A phenylalanine at the very end of the target chain is the landmark of this site, closing a hydrophobic run of leucines and isoleucines. The target is an HTH LytTR-type domain-containing protein from Chitinophaga, and the binder is a 71-residue minibinder. All structures and binding effects here are computed, not measured in a laboratory.

Target sequence: MSSQVVILVEASGGCSRIITREGTYLVSSNLSQLEEQLPVALFCRVHRSYIVALESITSVTENSVKVLDREIPLSRTYAEQLFSRLLIIF

Starting binder: SKYYFYRFRTKSGKIYNYLANEKLSEEELEEIIEVVEEGEKIESEKEMRAFVQREGRKRLKEIVKRRKENQ

The predicted pose of the binder on its target:
Amino acid sequence: MSSQVVILVEASGGCSRIITREGTYLVSSNLSQLEEQLPVALFCRVHRSYIVALESITSVTENSVKVLDREIPLSRTYAEQLFSRLLIIF
Amino acid sequence: SKYYFYRFRTKSGKIYNYLANEKLSEEELEEIIEVVEEGEKIESEKEMRAFVQREGRKRLKEIVKRRKENQ
Repeated sequence: MSSQVVILVEASGGCSRIITREGTYLVSSNLSQLEEQLPVALFCRVHRSYIVALESITSVTENSVKVLDREIPLSRTYAEQLFSRLLIIF
Repeated sequence: SKYYFYRFRTKSGKIYNYLANEKLSEEELEEIIEVVEEGEKIESEKEMRAFVQREGRKRLKEIVKRRKENQ
């Protein structure tokens, strides 16, 4: 059986685009619906248009996260949700 | 500012999502993992987090100092 690891979910009109290591899939569920279905321990909404897999993040700035080779916007509304889930040692 | 994201599993099996202000080698990350594993012995979540913050910052300072000594 094929195992697929979701990396990034992107809003696409009234649908959502699910990006995995093996391919991209268009689904009829919107981002809010997918957010409710995805394991909260593994995924975080970072923007009105993006949900990211935590394990796929490689770096973060104040207004973006890097996933794969893409810079994904991190909106102010969602930034606190992301940071509250992290171990931060500076 | 740029921050670095590390996901690791301790020997207890718990997974952490660690946001660092330093890019760490595999060996340097292991030093941070050791601090977290020591903190996991503390029963109080609040005290565990305080320990990890304090000892983790101390370890990061040591890591940065070693890098400067090797330049």

The binder's first strand pairs with the backbone of target Thr58 and Val60. Its second strand pairs with target Leu87 in the hydrophobic tail, and its second helix also rests against that tail, out to Phe90. Each mutant is built on and compared with the reference, the best design so far.

## Mutant 1: K2E and R49K

Predicted affinity rises with K2E and R49K. In the binder's opening loop, Lys2 only grazes the target, whereas Glu2 hydrogen-bonds to target Ser59 and lies against Ser59 and Thr61. Neither residue at binder position 49 makes a steady contact in this comparison. Glu2 is the likelier contributor, though it is not tested alone. Both mutations enter the reference.

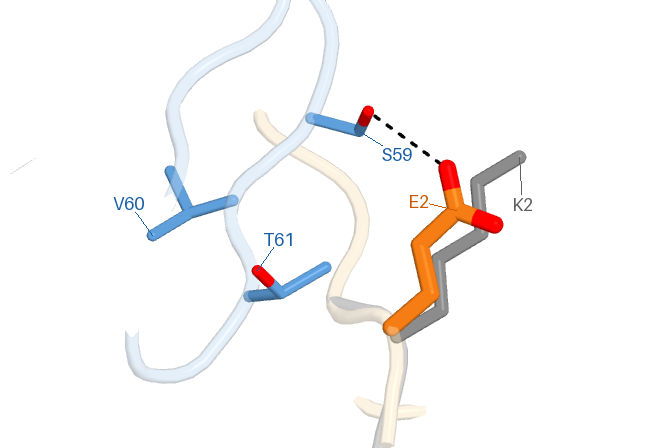
K2E beside target Ser59, Val60 and Thr61, with the old side chain gray, the new one orange and target residues blue. Here and below, any dashes link polar atoms that lie close in one sampled model; the description keeps to bonds found in a majority of the models.

## Mutant 2: E2H and N17S

With E2H and N17S, predicted binding is weaker. The complex cannot be modelled reliably, so the new contacts are unknown. Histidine may fail to reproduce the hydrogen bond from binder Glu2 to target Ser59, or serine may unsettle the second strand where it pairs with target Leu87. Neither mutation is kept.

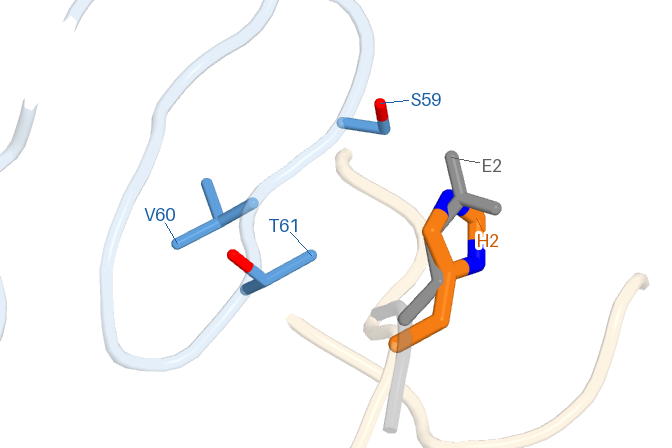
E2H near target Ser59, Val60 and Thr61.

## Mutant 3: I32Q and R57Q

Combining I32Q and R57Q makes predicted affinity fall sharply. In the reference, binder Ile32 on the first helix brushes target Ile89, while binder Arg57 on the second lies against target Phe90 and hydrogen-bonds to its backbone. The mutant has no dependable placement. A polar residue at 32 could disturb the binder's own packing, but the two effects cannot be separated.

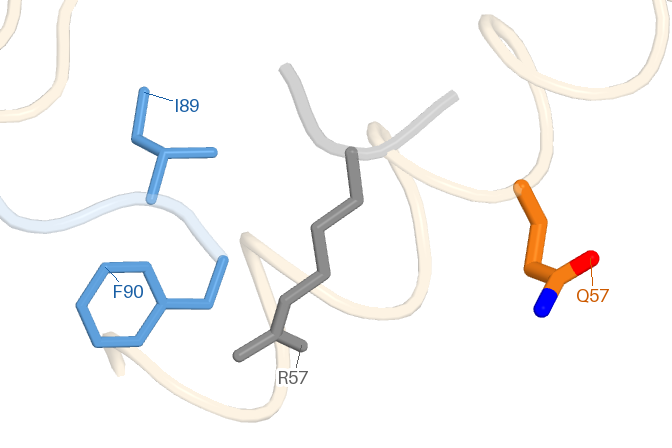
R57Q near target Ile89 and Phe90, with the mutant laid onto the reference's pose.

## Mutant 4: R57L

Predicted binding is reduced by R57L. Leucine reaches target Ile89 but gives up arginine's packing and hydrogen bond with Phe90, and binder Gln53 loses its bond to the backbone of target Ile88. Gains elsewhere, including contacts with target Leu54, do not compensate. A long hydrogen-bond donor seems to suit the end of the target chain better.

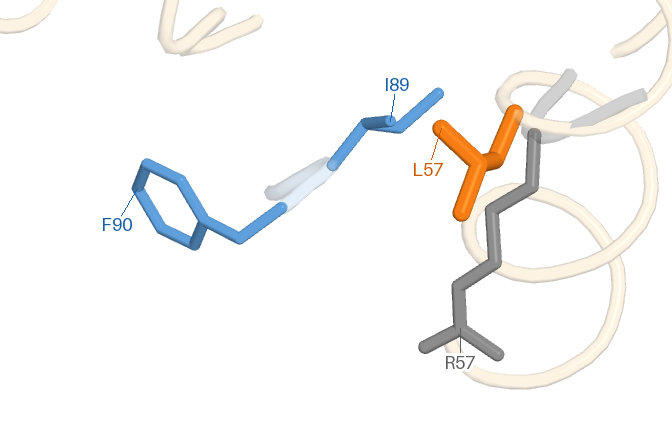
R57L beside target Ile89 and Phe90.

## Mutant 5: Y4W and N21P

Y4W and N21P together give stronger predicted binding. On the binder's first strand, Trp4 rests on target Ser59, which tyrosine only skims. In the loop after the second strand, Pro21 keeps asparagine's contact with target Phe90. Binder Phe5 also gains target Leu54, while binder Leu19 loses target Ile88. A broader ring and a stiffer loop could each help, and both are carried forward.

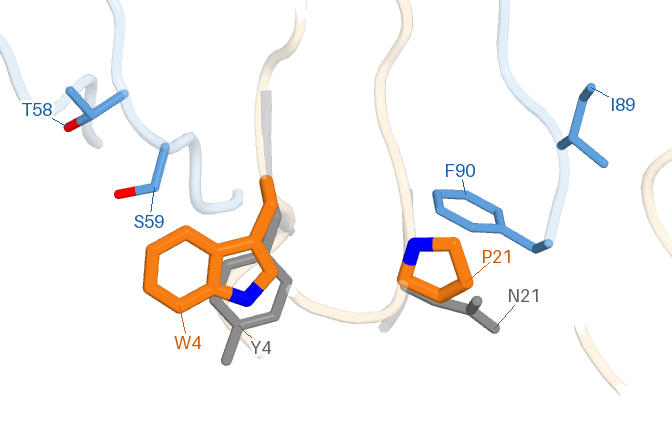
Y4W and N21P with target Thr58, Ser59, Ile89 and Phe90.

## Mutant 6: Y18L

Predicted binding is improved by Y18L. Either side chain at this second-strand position touches target Leu87 and Ile89, so the differences lie nearby. Binder Leu19 gains a backbone hydrogen bond with target Ile89, and binder Asn17 and Pro21 add packing against the tail, although Gln53 and Leu60 on the binder's helix lose contacts. Leucine may let the strand settle closer to the tail. It joins the reference.

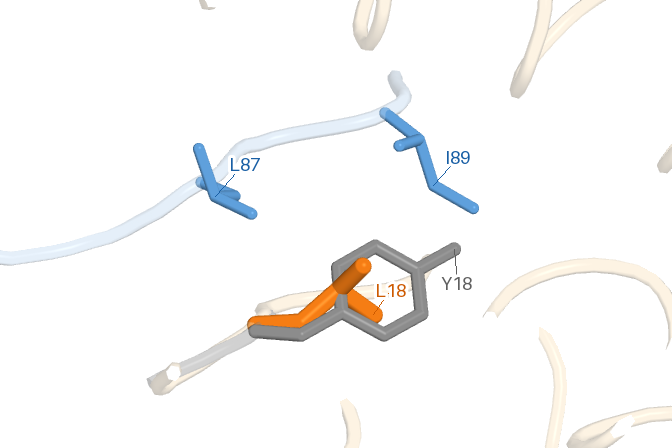
Y18L against target Leu87 and Ile89.

## Mutant 7: Y3H and L18I

The pair Y3H and L18I leaves predicted binding much weaker. Binder His3 preserves the backbone pairing with target Val60 but loses tyrosine's contact with Phe90. Binder Ile18 still touches target Ile89 but no longer Leu87. Each mutation uncovers part of the hydrophobic tail, so either could account for the loss.

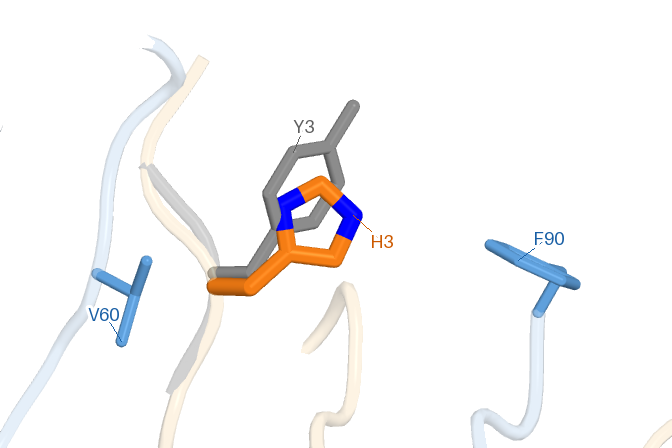
Y3H with target Val60 and Phe90.

## Mutant 8: L19W

Predicted affinity falls steeply with L19W. Binder Leu19 fits among target Val60, Phe83 and Leu86 while its backbone pairs with Leu87 and Ile89. No trustworthy complex emerges for tryptophan. Its double ring is probably too large for this hydrophobic pocket, and crowding here could also pull the paired backbones apart.

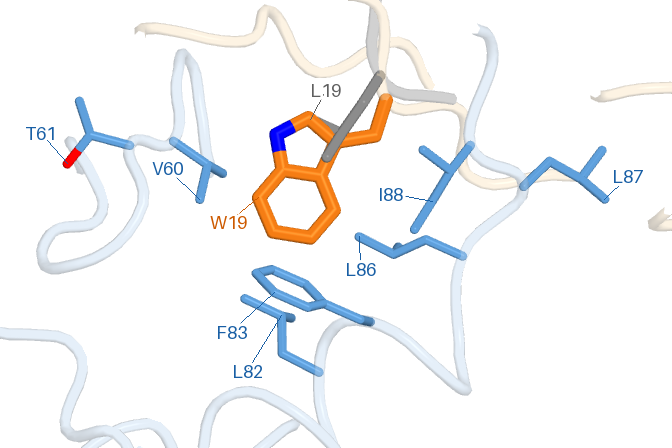
L19W among target Val60, Phe83, Leu86 and their neighbors.

## Mutant 9: P21F

P21F greatly reduces predicted binding. Binder Pro21 sits against target Ile89 and Phe90, whereas the mutant's position on the target is uncertain. Phenylalanine offers more hydrophobic surface but lacks proline's restraint on the backbone, which may matter more in this loop.

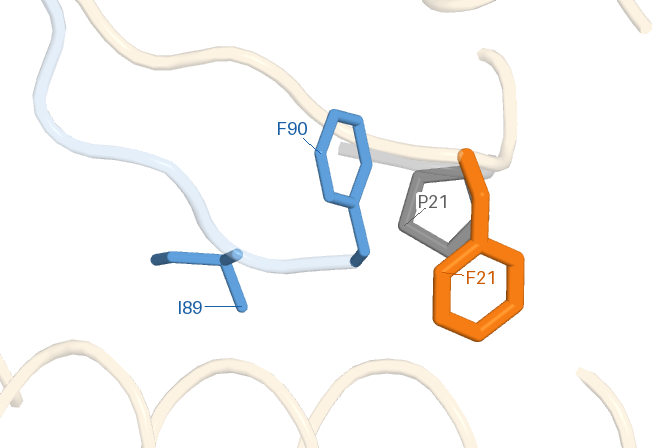
P21F near target Ile89 and Phe90.

## Mutant 10: L18F and L19E

With L18F and L19E, predicted binding is far weaker. The two binder leucines normally cover the target's tail and fill the adjoining pocket, and no reliable arrangement is found without them. Burying a charge among target Val60, Phe83 and Leu86 should be costly, which makes glutamate the main suspect, although the phenylalanine may contribute.

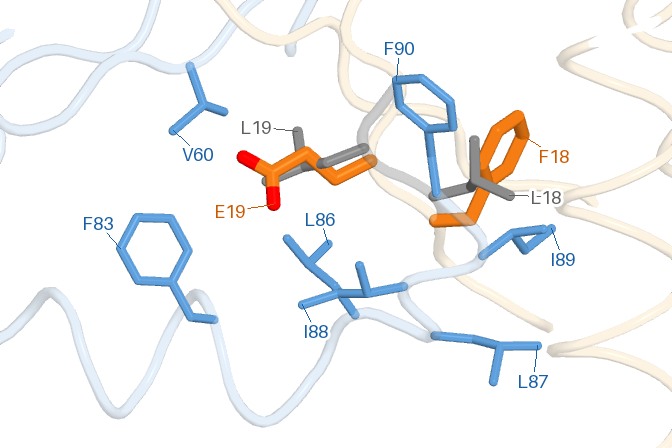
L18F and L19E with target Val60, Phe83 and the tail from Leu86 to Phe90.

## Mutant 11: N17V

N17V brings a large fall in predicted affinity. Like asparagine, valine touches target Leu86 and pairs with the backbone of Leu87. Binder Phe5 loses target Leu54, but packing is gained on target Val60 and Ile88. These modest shifts do not explain so large an effect.

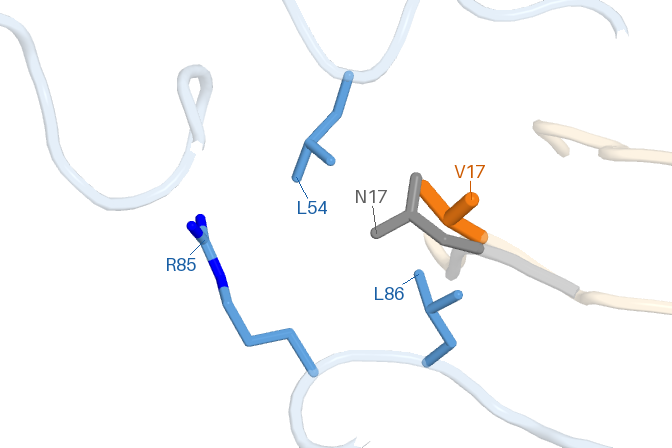
N17V near target Leu54, Arg85 and Leu86.

## Mutant 12: F5E

Predicted binding is strongly reduced by F5E. From the first strand, binder Phe5 spreads over target Leu54, Ile57, Thr58 and Leu86. Glutamate retains the backbone hydrogen bond with Thr58 and loses all that packing. Strand pairing is apparently not enough without a nonpolar side chain to cover this patch.

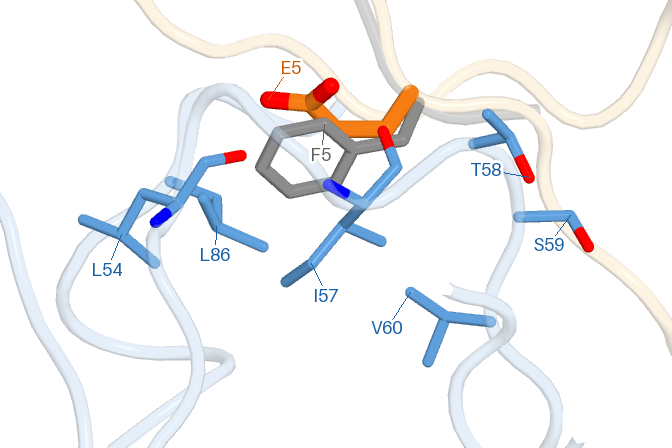
F5E facing target Leu54, Ile57, Thr58 and Leu86.

## Mutant 13: L19I

With L19I, predicted affinity rises. Isoleucine keeps leucine's backbone bonds and its contacts with target Val60, Phe83 and Leu86, and it also reaches Ile88 and Phe90. Binder Gln53 gains packing on the tail, while binder Asn17 and Pro21 lose some. Since leucine and isoleucine are the same size, the gain probably comes from shape: branching next to the backbone suits a strand and seems to fit this pocket. This mutant becomes the reference.

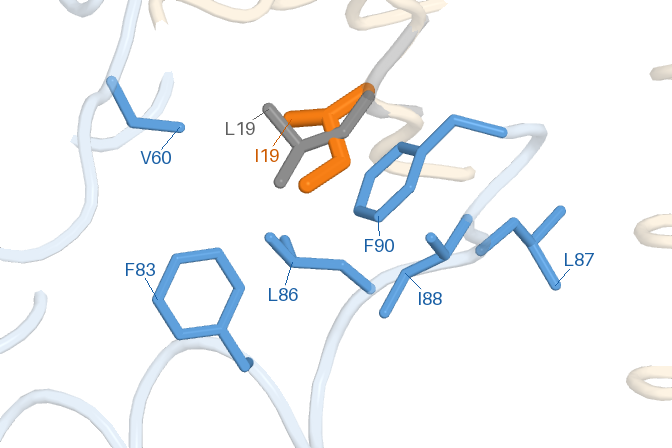
L19I among target Val60, Phe83, Leu86, Ile88 and Phe90.

## Mutant 14: P21W

P21W gives weaker predicted binding. Tryptophan touches target Phe90 as proline does, and binder Leu60 gains target Ile89, so the contacts offer no clear cause. Loss of loop rigidity would fit both this result and P21F. Bulk alone fits poorly, since the larger ring costs less, albeit against a different reference.

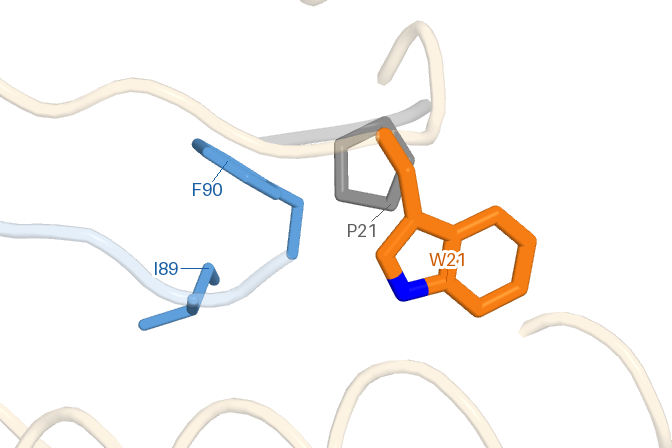
P21W beside target Ile89 and Phe90.

## Mutant 15: N17F

Predicted affinity falls a long way with N17F. Phenylalanine keeps the pairing with target Leu87, adds a backbone bond to Arg85, and contacts Leu54, Ile57 and Arg85. Across the interface, however, binder Glu2 loses its hold on target Ser59 and Thr61. The ring may shift the whole binder. Since valine also fares badly, position 17 may simply be ill suited to hydrophobic residues.

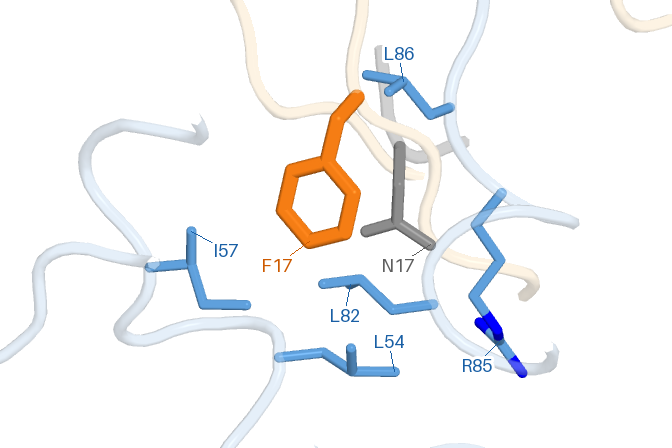
N17F with target Leu54, Ile57, Arg85 and Leu86.

## Mutant 16: P21L and G56N

Together, P21L and G56N make predicted binding much weaker, and the modelled complex is too uncertain to read. One mutation again removes the proline beside target Phe90. The other adds a side chain where Gly56, on the binder's second helix, passes close to target Ile89. Either could be responsible.

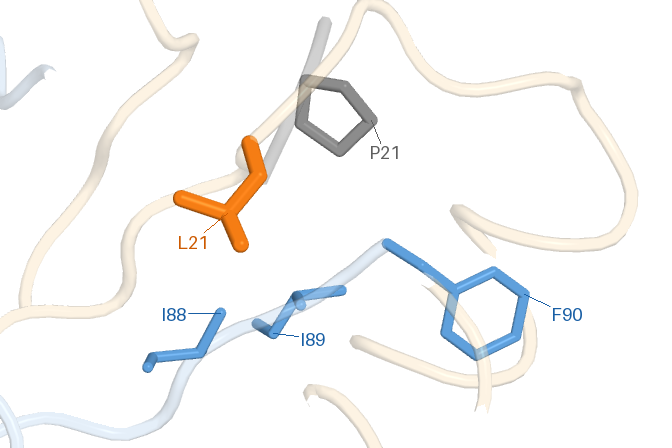
P21L near target Ile88, Ile89 and Phe90.

## Mutant 17: V52K and G56M

Predicted binding is greatly reduced by V52K with G56M. Both lie on the binder's second helix, where Val52 covers target Leu87 and Gly56 faces target Ile89. No convincing bound structure results. Lysine would bring charge to a nonpolar contact, and methionine might crowd the tail.

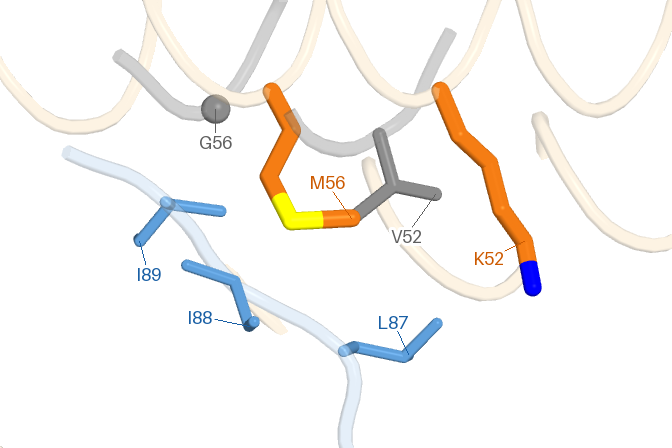
V52K and G56M near target Leu87, Ile88 and Ile89, with the mutant laid onto the reference's pose.

## Mutant 18: W4T

W4T makes predicted affinity fall sharply. Threonine only skims target Thr58 and Ser59, losing tryptophan's packing on Ser59, and binder Phe5 slips away from target Leu54. This reverses contacts gained in mutant 5 and suggests that the broad ring helps seat the first strand.

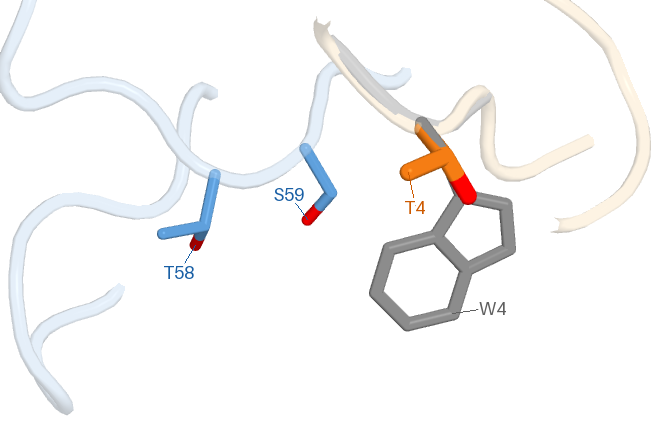
W4T beside target Thr58 and Ser59.

## Mutant 19: G56F

With G56F, predicted binding is far weaker. Phenylalanine lies against target Ile89, which glycine hardly touches, and binder Lys49 and Gln53 make new contacts with the tail. Yet binder Ile19 loses target Phe90, binder Val36 loses target Leu87, and Lys49 gives up a hydrogen bond to the backbone of target Ser84. Glycine probably leaves room that the tail needs, consistent with both earlier mutants that changed it.

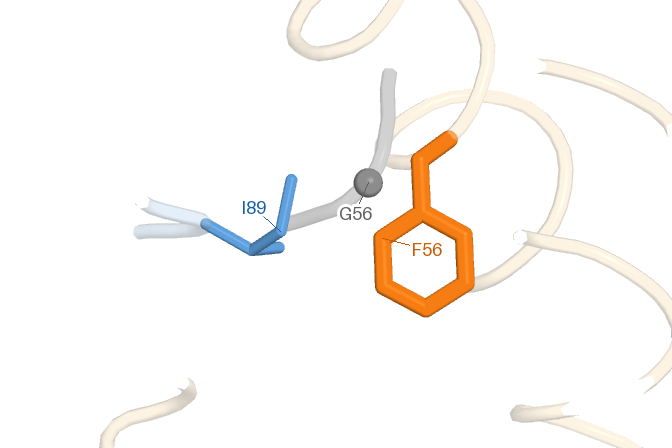
G56F against target Ile89.

## What the target asks of a binder

The best design is mutant 13, which carries K2E, Y4W, Y18L, L19I, N21P and R49K. Its predicted binding is far stronger than that of the starting binder, and its interface is modelled with confidence.

Final binder: SEYWFYRFRTKSGKIYNLIAPEKLSEEELEEIIEVVEEGEKIESEKEMKAFVQREGRKRLKEIVKRRKENQ

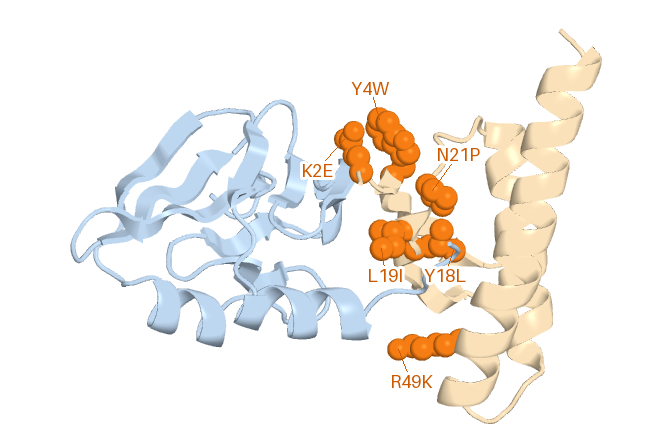
The final complex, with the target pale blue, the binder pale orange and side chains that differ from the start as orange spheres.

The predictions favor a binder with two strands, one paired with target Thr58 and Val60 and the other with target Leu87 and Ile89. Nonpolar side chains carry this interface: phenylalanine at binder position 5 for the patch around target Leu54, leucine at 18 against the tail, and isoleucine at 19 in the pocket. Tryptophan is favored at binder position 4, over target Ser59. Glutamate at 2 and tyrosine at 3 also appear useful, though that evidence comes from paired mutations.

Around this core, the predictions prefer a binder with polar asparagine at 17, rigid proline at 21, glycine at 56 to leave space, and arginine at 57 to reach target Phe90. They disfavor charge on the hydrophobic patches, large rings at 19 or 56, and hydrophobic replacements at 17 or 21. An added local contact is no guarantee of stronger predicted binding, especially when it displaces contacts elsewhere.